This site on the Cdc25 phosphatase Ibp1 from Dimargaritaceae posed a problem of mixed chemistry. Acidic side chains lay close to arginines, and glutamines shared the surface with aliphatic and aromatic groups, so an antibody Fv had to cover nonpolar surface while compensating polar groups for the water they lost.

Target: MTSSAYITEYIDHDELARLVRDPSNVPGKDYLVIDVRTDDYAGGHIPHGLNVPAHQFRDFVPYILTNYATVPLFVVHCALSQVRGPKSARILREILADRAPTGPDAVKPQVKVLRGGITQWVQEYRNDAQLIAEFDHELWDGERDY

Starting Fv: VH: QVQLQESGPGLVKPSETLSLTCTVSGFSGSDLLYHWVRQAPGKGLEWLGVIDSDGDTNYNTPFTSRLTISVDTSKNQFSLKLSSVTAADTAVYYCARVDPLANSHWGQGTLVTVSS VL: EIVLTQSPDFQSVTPKEKVTITCRASQSLFNNAHWYQQKPDQSPKLLIKHATQLMSGIPSRFSGSGSGTDFTLTINSLEAEDAATYYCQQLLQAPVTFGQGTKLEIK

The two are predicted to dock like this:
């Protein structure tokens, strides 16, 4: 298979919200959210994650592998999870696949894209301080002239 | 107000490459997505793909081998190339911008006819 | 791929009547369903975003409802100018998809 062999795996916002709310799930140990937004990062983000701009993502993967080697779930997203999120997730999956041990006790981390990105997350959780850090309602409210 | 306008040849021969350009009043923010959508005569809307201002793309599966979308922010343009066209590619082609609030702005559309 | 199925495909309606158009998604969209109006030889025009949010400048006779997999566009008192084809759309994931369209004509 060609590009279709990299079919994006998704996690929905309600499942991720359950992970983030549960104090027994430690960010950076049990899961890690990686936000690949760039100049559009301001206005609110999922707490305790990393912001790794998408255009720098491939170069940053060695840091992820060194500092988060045992994390079983990576959740990657951008604004809408249509372009930057899926691309970054594929890069991470490719590199993990190249390095994964093949023994009987090998653990392969999952890499999933947050469906709908931060945009859908804000639609659902904008009033929940456990799920959004540094929220700026003016960036998300109403129509704005660009 | 953002404005988008499609331009390019209205007639393309079978097996050749359909090439269109969308001129945008400006590119801003990496969270703005620029789409190509087409509509065959009498048919519904068909999404082709999307590009951001950094040039990263995502294409609809049937088109992955034939479609190239590119951006030139210095010219305020993004473009579409569809190779190996047939009569089935005859359609009105739209460019559109979608923002993080789900607002959209569309070009007026351009008819491309694939005919000998 | 998320498939959107609209009903009906076509409806001939009398002015002042209430019209409903449905959109069913093959998987949950949560509230990520958007409605477009397209008149002959024109670009699609966004009417409603996120299932229920009426766009600025769109008449209040238009409304949207639903969540999950079932969504409805309602025109409470049809005007002659509302003759058009209507599409639902999701932006939740790529590929972006549209319903097949519902054509409304004035009787």
């Amino acid at each position: 298979m060609t590009s279709s062999a990299y079919i994006t795996e998704y996690i929905d916002h309600d499942e991720l919200a359950r992970l983030v709310r549960d104090p027994s799930n430690v960010p950076g140990k049990d899961y890690l959210v990686i936000d690949v937004r760039t100049d559009d990062y301001a206005g609110g983000h999922i707490p305790h994650g990393l912001n790794v701009p998408a255009h720098q993502f491939r170069d940053f993967v060695p840091y992820i592998l060194t500092n988060y080697a045992t994390v079983p779930l990576f959740v990657v997203h951008c604004a809408l999870s249509q372009v930057r999120g899926p691309k970054s997730a594929r890069i991470l999956r490719e590199i993990l696949a190249d390095r994964a041990p093949t023994g009987p006790d090998a653990v392969k981390p999952q890499v999933k894209v947050l469906r709908g990105g931060i945009t859908q997350w804000v639609q659902e959780y904008r009033n929940d301080a456990q799920l959004i850090a540094e929220f700026d309602h003016e960036l998300w409210d109403g129509e704005r002239d660009y | 107000q953002v404005q988008l306008q499609e331009s390019g040849p209205g007639l393309v021969k079978p097996s050749e490459t359909l090439s269109l350009t969308c001129t945008v009043s400006g590119f801003s923010g990496s969270d703005l997505l620029y789409h190509w959508v087409r509509q065959a005569p009498g048919k519904g809307l068909e999404w082709l793909g999307v590009i951001d201002s950094d040039g990263d793309t995502n294409y609809n599966t049937p088109f992955t081998s034939r479609l190239t979308i590119s951006v030139d922010t210095s010219k305020n343009q993004f473009s579409l190339k569809l190779s190996s066209v047939t009569a089935a590619d005859t359609a009105v082609y739209y460019c559109a911008r979608v923002d993080p609030l789900a607002n959209s702005h569309w070009g007026q559309g351009t008819l491309v006819t694939v005919s000998s | 791929e998320i498939v959107l199925t609209q009903s009906p495909d076509f409806q001939s309606v009398t002015p002042k009547e209430k019209v409903t158009i449905t959109c069913r998604a093959s998987q949950s969209l949560f509230n990520n369903a958007h409605w477009y109006q397209q008149k002959p030889d024109q670009s699609p025009k966004l009417l409603i975003k996120h299932a229920t949010q009426l766009m600025s400048g769109i008449p209040s006779r238009f409304s949207g409802s639903g969540s999950g997999t079932d969504f409805t566009l309602t025109i409470n008192s049809l005007e002659a100018e509302d003759a058009a084809t209507y599409y639902c759309q999701q932006l939740l994931q790529a590929p972006v998809t549209f319903g097949q369209g519902t054509k409304l004509e004035i009787k």

Numbering runs sequentially along each chain; binder residues are marked VH or VL, and unmarked residues belong to the target. All structures and binding effects were computed, and only experiments could confirm them.

## VL F30G

VL Phe30, in CDR-L1, rested against Asp12 and His13. On a quick pass, F30G was predicted to hurt binding, and the starting design remained the incumbent. Glycine only grazed Gln120 and Glu124. New contacts from VH Pro100 to Ala79 and Thr119 apparently could not repay the loss of the ring.

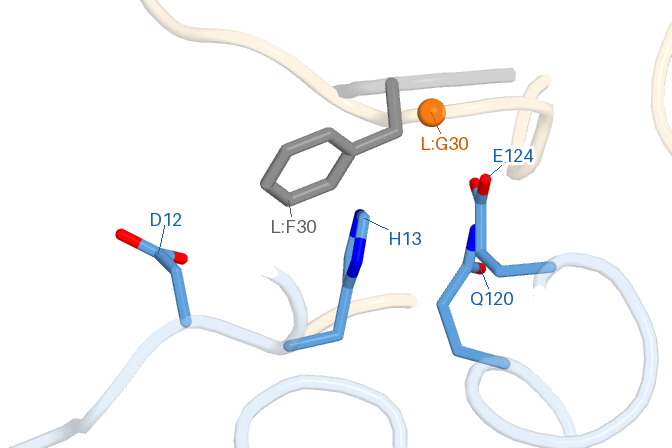
VL F30G is shown near Asp12, His13, Gln120 and Glu124, with the old residue gray, the new one orange and target residues blue. Each close-up shows one of several predicted models, with close polar atoms joined by dashes; the text counts only contacts that most of the models share.

## VL A94P

VL Ala94, in CDR-L3, made only glancing contact with Tyr10 and Gln82. Put simply, A94P was predicted to make the binder stick more tightly, and it was kept. Proline settled against Gln82 and may also have stiffened the loop. Elsewhere, VH Pro100 engaged Ala79 and Thr119 and VH Leu101 reached Arg144, while VH Ser30 lost some hydrogen bonding.

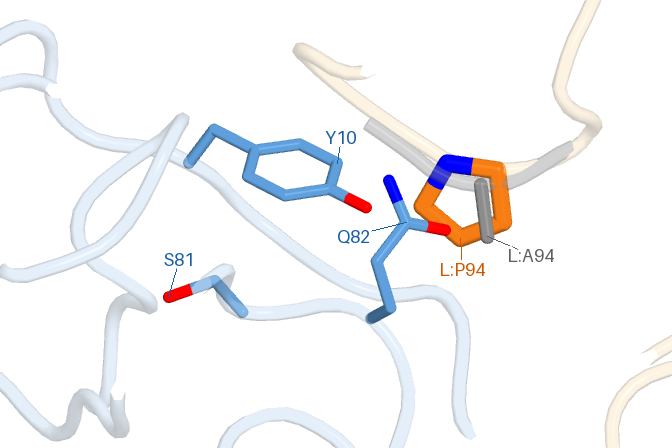
VL A94P is shown beside Tyr10, Ser81 and Gln82.

## VH S30D/VL L91F

VH Ser30 in CDR-H1 and VL Leu91 in CDR-L3 hydrogen-bonded through their backbones to Asp39 and Gln82, respectively. In the model, the variant engaged the target less strongly than the incumbent did. The phenylalanine kept its backbone bond and leaned on Leu80 and Gln82. The aspartate bonded to Thr38 but sat near Asp39 and Asp40. Repulsion was a plausible cost, though neither mutation was tested alone.

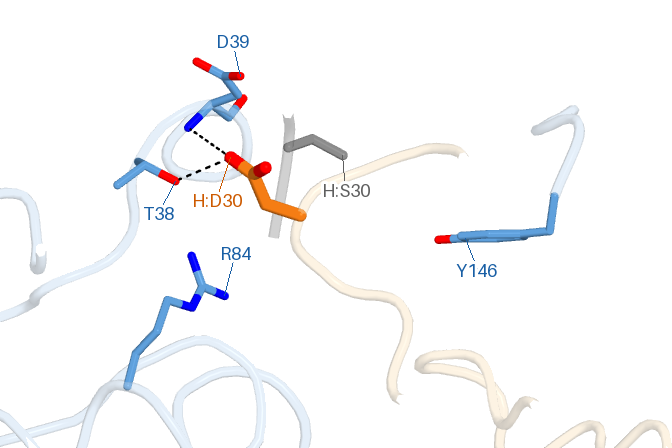
VH S30D is shown with Thr38, Asp39, Arg84 and Tyr146.

## VL Q53H

VL Gln53, in CDR-L2, hydrogen-bonded to Gln123. It seemed from the prediction that Q53H bound less strongly than the incumbent. Histidine found no lasting partner, probably because its ring could not reproduce the reach and geometry of the flexible amide.

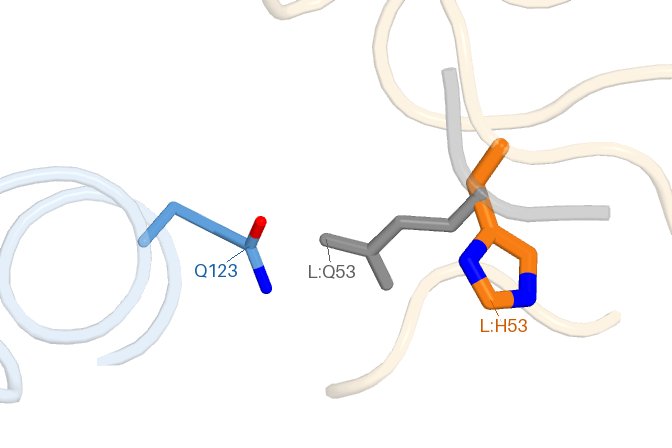
VL Q53H is shown opposite Gln123.

## VH N58L/V98Y

VH Asn58, in CDR-H2, hydrogen-bonded to the backbone of Gln82, while VH Val98, in CDR-H3, brushed Leu80. The quick verdict on N58L/V98Y was a large predicted loss of binding. Leucine, unable to hydrogen-bond through its side chain, scarcely met Gln82, and tyrosine made no stable target contact. VH Val50 also left Val83, and VH Asp99 and VH Pro100 left Tyr146. The missing bond, the added bulk or both could have been responsible.

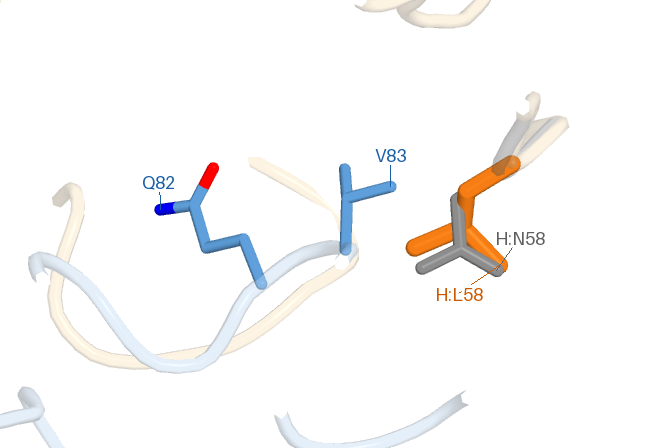
VH N58L is shown beside Gln82 and Val83.

## VH D31R/VL N32L

VH Asp31, in CDR-H1, hydrogen-bonded to Thr38 and the Asp39 backbone and formed a salt bridge with Arg84, while lying against Asp40. VL Asn32, in CDR-L1, hydrogen-bonded to Gln120. Put simply, the pair was predicted to make the binder stick far less tightly. The variant could not be placed reliably, leaving no new contacts to interpret. Arginine might have been repelled by Arg84, and leucine could not have kept the amide's bond, but their effects were not separable.

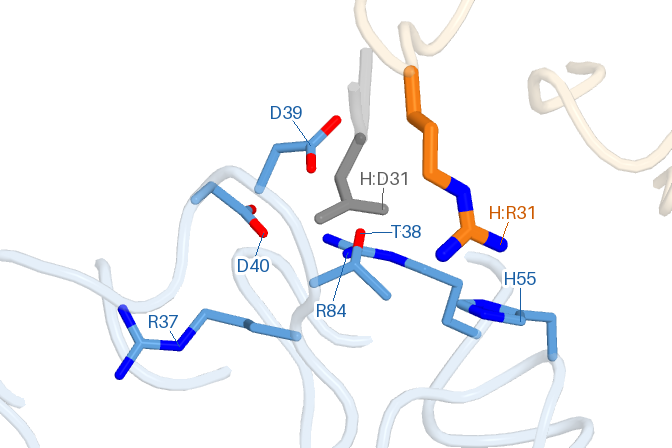
VH D31R is overlaid on the earlier design's pose, near Thr38, Asp39, Asp40 and Arg84.

## VH D31G

This mutation removed the same aspartate side chain, which bridged to Arg84 but bordered the like charge of Asp40. The modelled variant engaged the target more strongly than the incumbent did, and D31G joined VL A94P. Glycine only skimmed Asp39, Asp40 and Arg84, while VH Ser30 regained a hydrogen bond to Asp39 and VH Leu101 traded Arg144 for Tyr146. A short carboxylate held in this crowded polar spot may have cost more than its bonds returned.

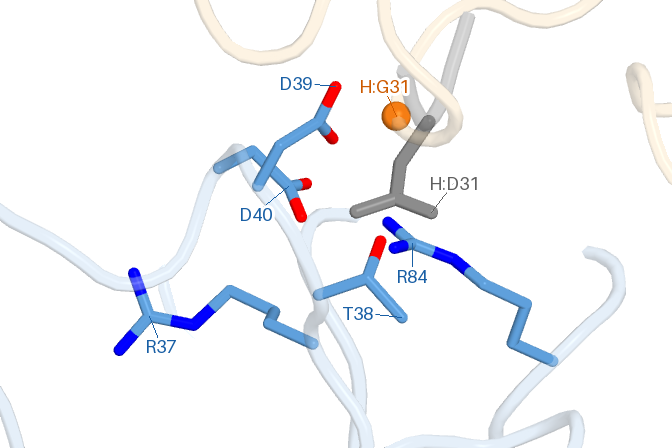
VH D31G is shown with Arg37, Thr38, Asp39, Asp40 and Arg84.

## VL H50N

VL His50, in CDR-L2, lay against Gln123. The calculation suggested that H50N bound less strongly than the incumbent. Asparagine kept that contact and even added a hydrogen bond to Gln123, so the contacts did not explain the loss.

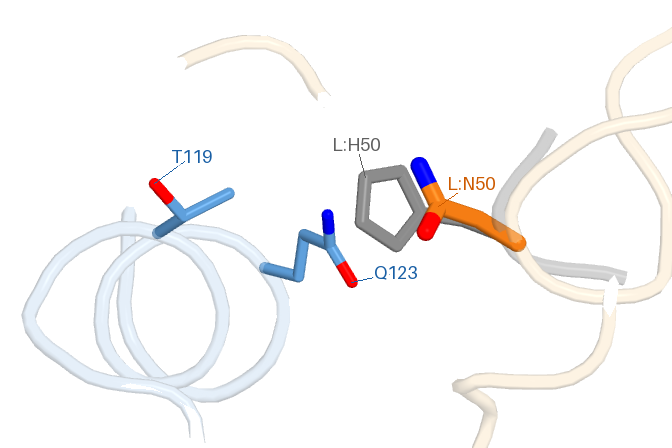
VL H50N is shown near Thr119 and Gln123.

## VL P94A

This reversion removed the CDR-L3 proline that sat against Gln82. In brief, P94A was predicted to hurt binding, so proline stayed. Alanine again hardly reached Tyr10 or Gln82. No other contacts changed, which strengthened the case that proline's benefit was local.

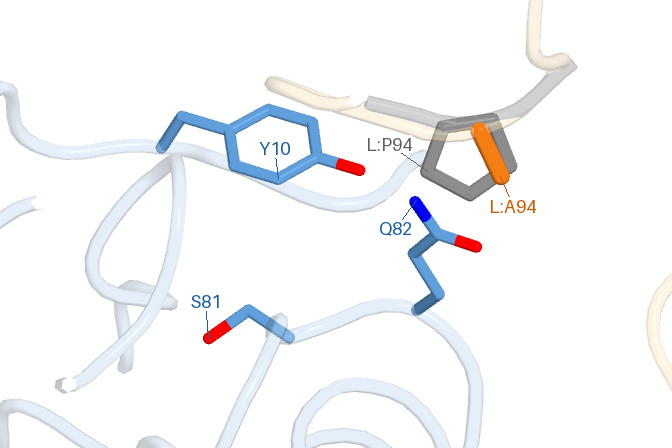
VL P94A is shown beside Tyr10, Ser81 and Gln82.

## VH L32V

VH Leu32, in CDR-H1, leaned on Tyr146. Simply put, L32V left the binder predicted to stick about as before, and it was not adopted. The shorter valine nearly lost Tyr146, but VH Arg97 gained a hydrogen bond to that residue's backbone, perhaps compensating.

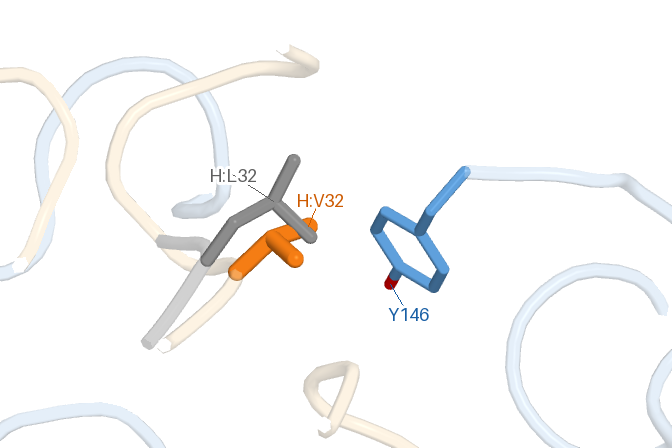
VH L32V is shown next to Tyr146.

## VL Q93E

VL Gln93, in CDR-L3, lay along Tyr10 and Arg115 and hydrogen-bonded to the arginine. In the model, Q93E engaged the target about as strongly as the incumbent, which was retained. Glutamate preserved the packing and formed a salt bridge with Arg115. The cost of desolvating a charge may have cancelled the added attraction.

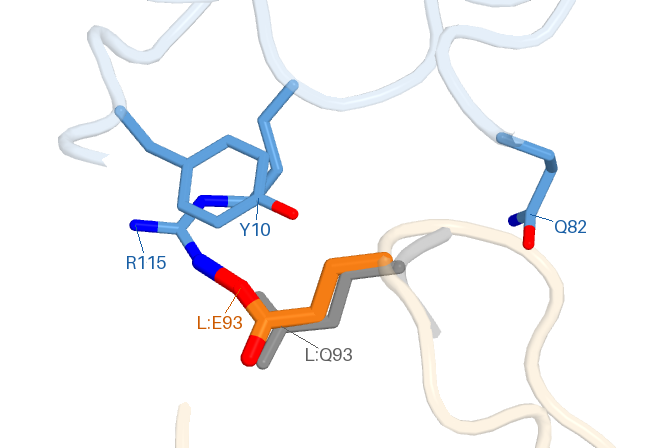
VL Q93E is shown with Tyr10, Gln82 and Arg115.

## VH P100F/L101R

In CDR-H3, VH Pro100 contacted Ala79 and Tyr146 and bonded through its backbone to Thr119, while VH Leu101 rested on Trp140 and Tyr146. It appeared from the prediction that P100F/L101R bound more strongly than the incumbent, and both mutations were carried forward.

Phenylalanine kept the backbone bond and nestled among Leu139, Trp140 and Tyr146. Arginine retained leucine's aromatic neighbours and added hydrogen bonds to the backbones of Gly142 and Arg144, as suits a long aliphatic stem tipped with donors. VH Val2 also reached Asp145, and VH Arg97 bonded to the Tyr146 backbone, though VH Asp99 lost contact with that tyrosine. Fuller coverage of the target's C-terminal segment probably helped, but neither mutation could be credited alone.

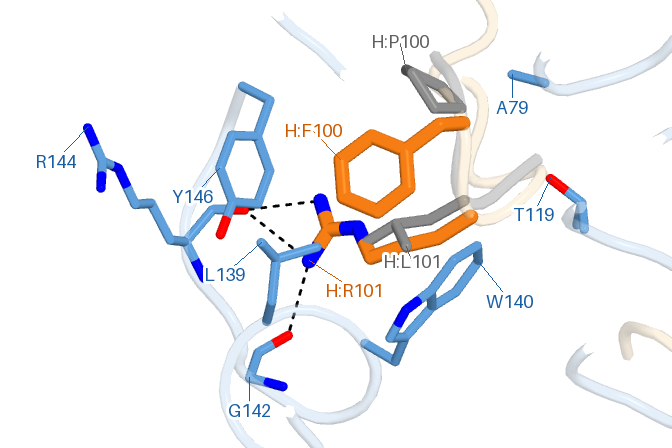
VH P100F/L101R is shown among Thr119, Leu139, Trp140, Gly142, Arg144 and Tyr146.

## VL N32H/Q93T

VL Asn32 hydrogen-bonded to Gln120, and VL Gln93 lay against Tyr10 and Arg115, bonding to the latter. On a quick reading, N32H/Q93T was predicted to weaken binding. Both replacements kept those hydrogen bonds, but threonine no longer lay along Arg115, and VL Leu92 lost its main-chain bond to Gly116. A shift in CDR-L3 was a plausible cause, although the histidine could also have contributed.

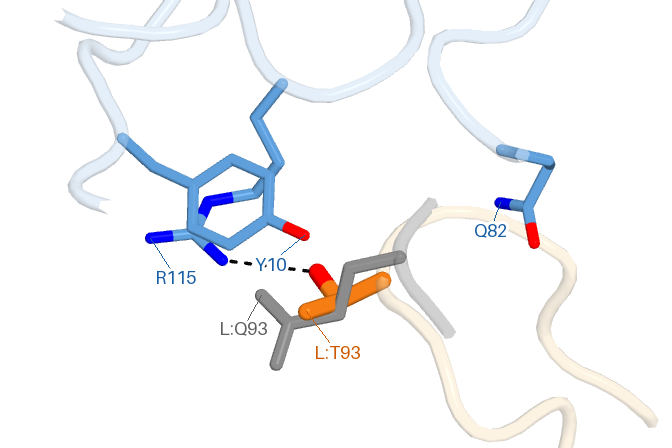
VL Q93T is shown with Tyr10, Gln82 and Arg115.

## VH G31E

VH Gly31 had only faint contact with Asp39, Asp40 and Arg84. In plain terms, G31E was predicted to leave binding about as tight as before, and glycine stayed. Glutamate lay against Asp40 and bonded through its backbone to Asp39 despite the like charge, while VH Ser28 gained hydrogen bonding to the Asp145 backbone. Negative charge was therefore tolerated here, perhaps because the longer side chain had more freedom than aspartate.

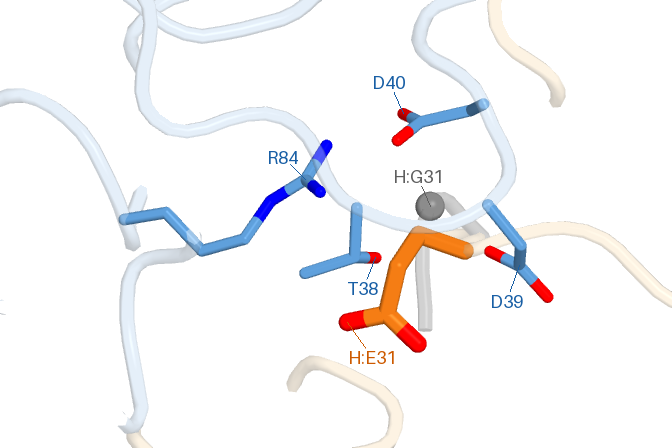
VH G31E is shown near Thr38, Asp39, Asp40 and Arg84.

## The resulting design

The best design combined VH D31G/P100F/L101R with VL A94P. It was predicted to bind far more strongly than the start, with a confidently modelled interface.

Final Fv: VH: QVQLQESGPGLVKPSETLSLTCTVSGFSGSGLLYHWVRQAPGKGLEWLGVIDSDGDTNYNTPFTSRLTISVDTSKNQFSLKLSSVTAADTAVYYCARVDFRANSHWGQGTLVTVSS VL: EIVLTQSPDFQSVTPKEKVTITCRASQSLFNNAHWYQQKPDQSPKLLIKHATQLMSGIPSRFSGSGSGTDFTLTINSLEAEDAATYYCQQLLQPPVTFGQGTKLEIK

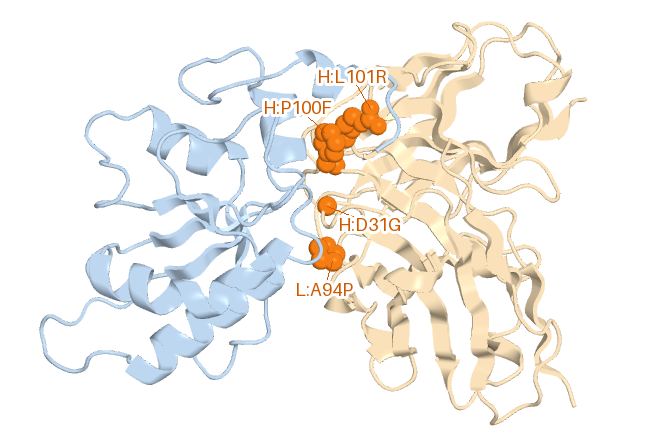
The final complex is shown with the target pale blue, the binder pale orange and side chains that differ from the start as orange spheres.

For the target's C-terminal segment, the predictions favored an aromatic ring at VH 100 together with arginine at VH 101. Around Gln82 and Val83, they favored proline at VL 94, alongside the retained nonpolar VH Leu33 and VH Val50 and the amide of VH Asn58. Phenylalanine at VL 30 suited Asp12 and His13, while histidine at VL 50 and glutamine at VL 53 suited Gln123. VL Asn31 and VL Asn32 supplied hydrogen bonds to Gln120, and VH Asp56, never varied, paired with Lys87.

Glycine or glutamate was preferred to aspartate at VH 31, and either glutamine or glutamate served at VL 93. The predictions argued against stripping the VL 30 ring or disturbing the partners of Gln123. From paired mutations only, they also cautioned against aspartate at VH 30, arginine at VH 31, bulk at VH 98, threonine at VL 93 and leucine in place of hydrogen-bonding asparagines. An extra hydrogen bond or salt bridge did not by itself ensure better predicted binding.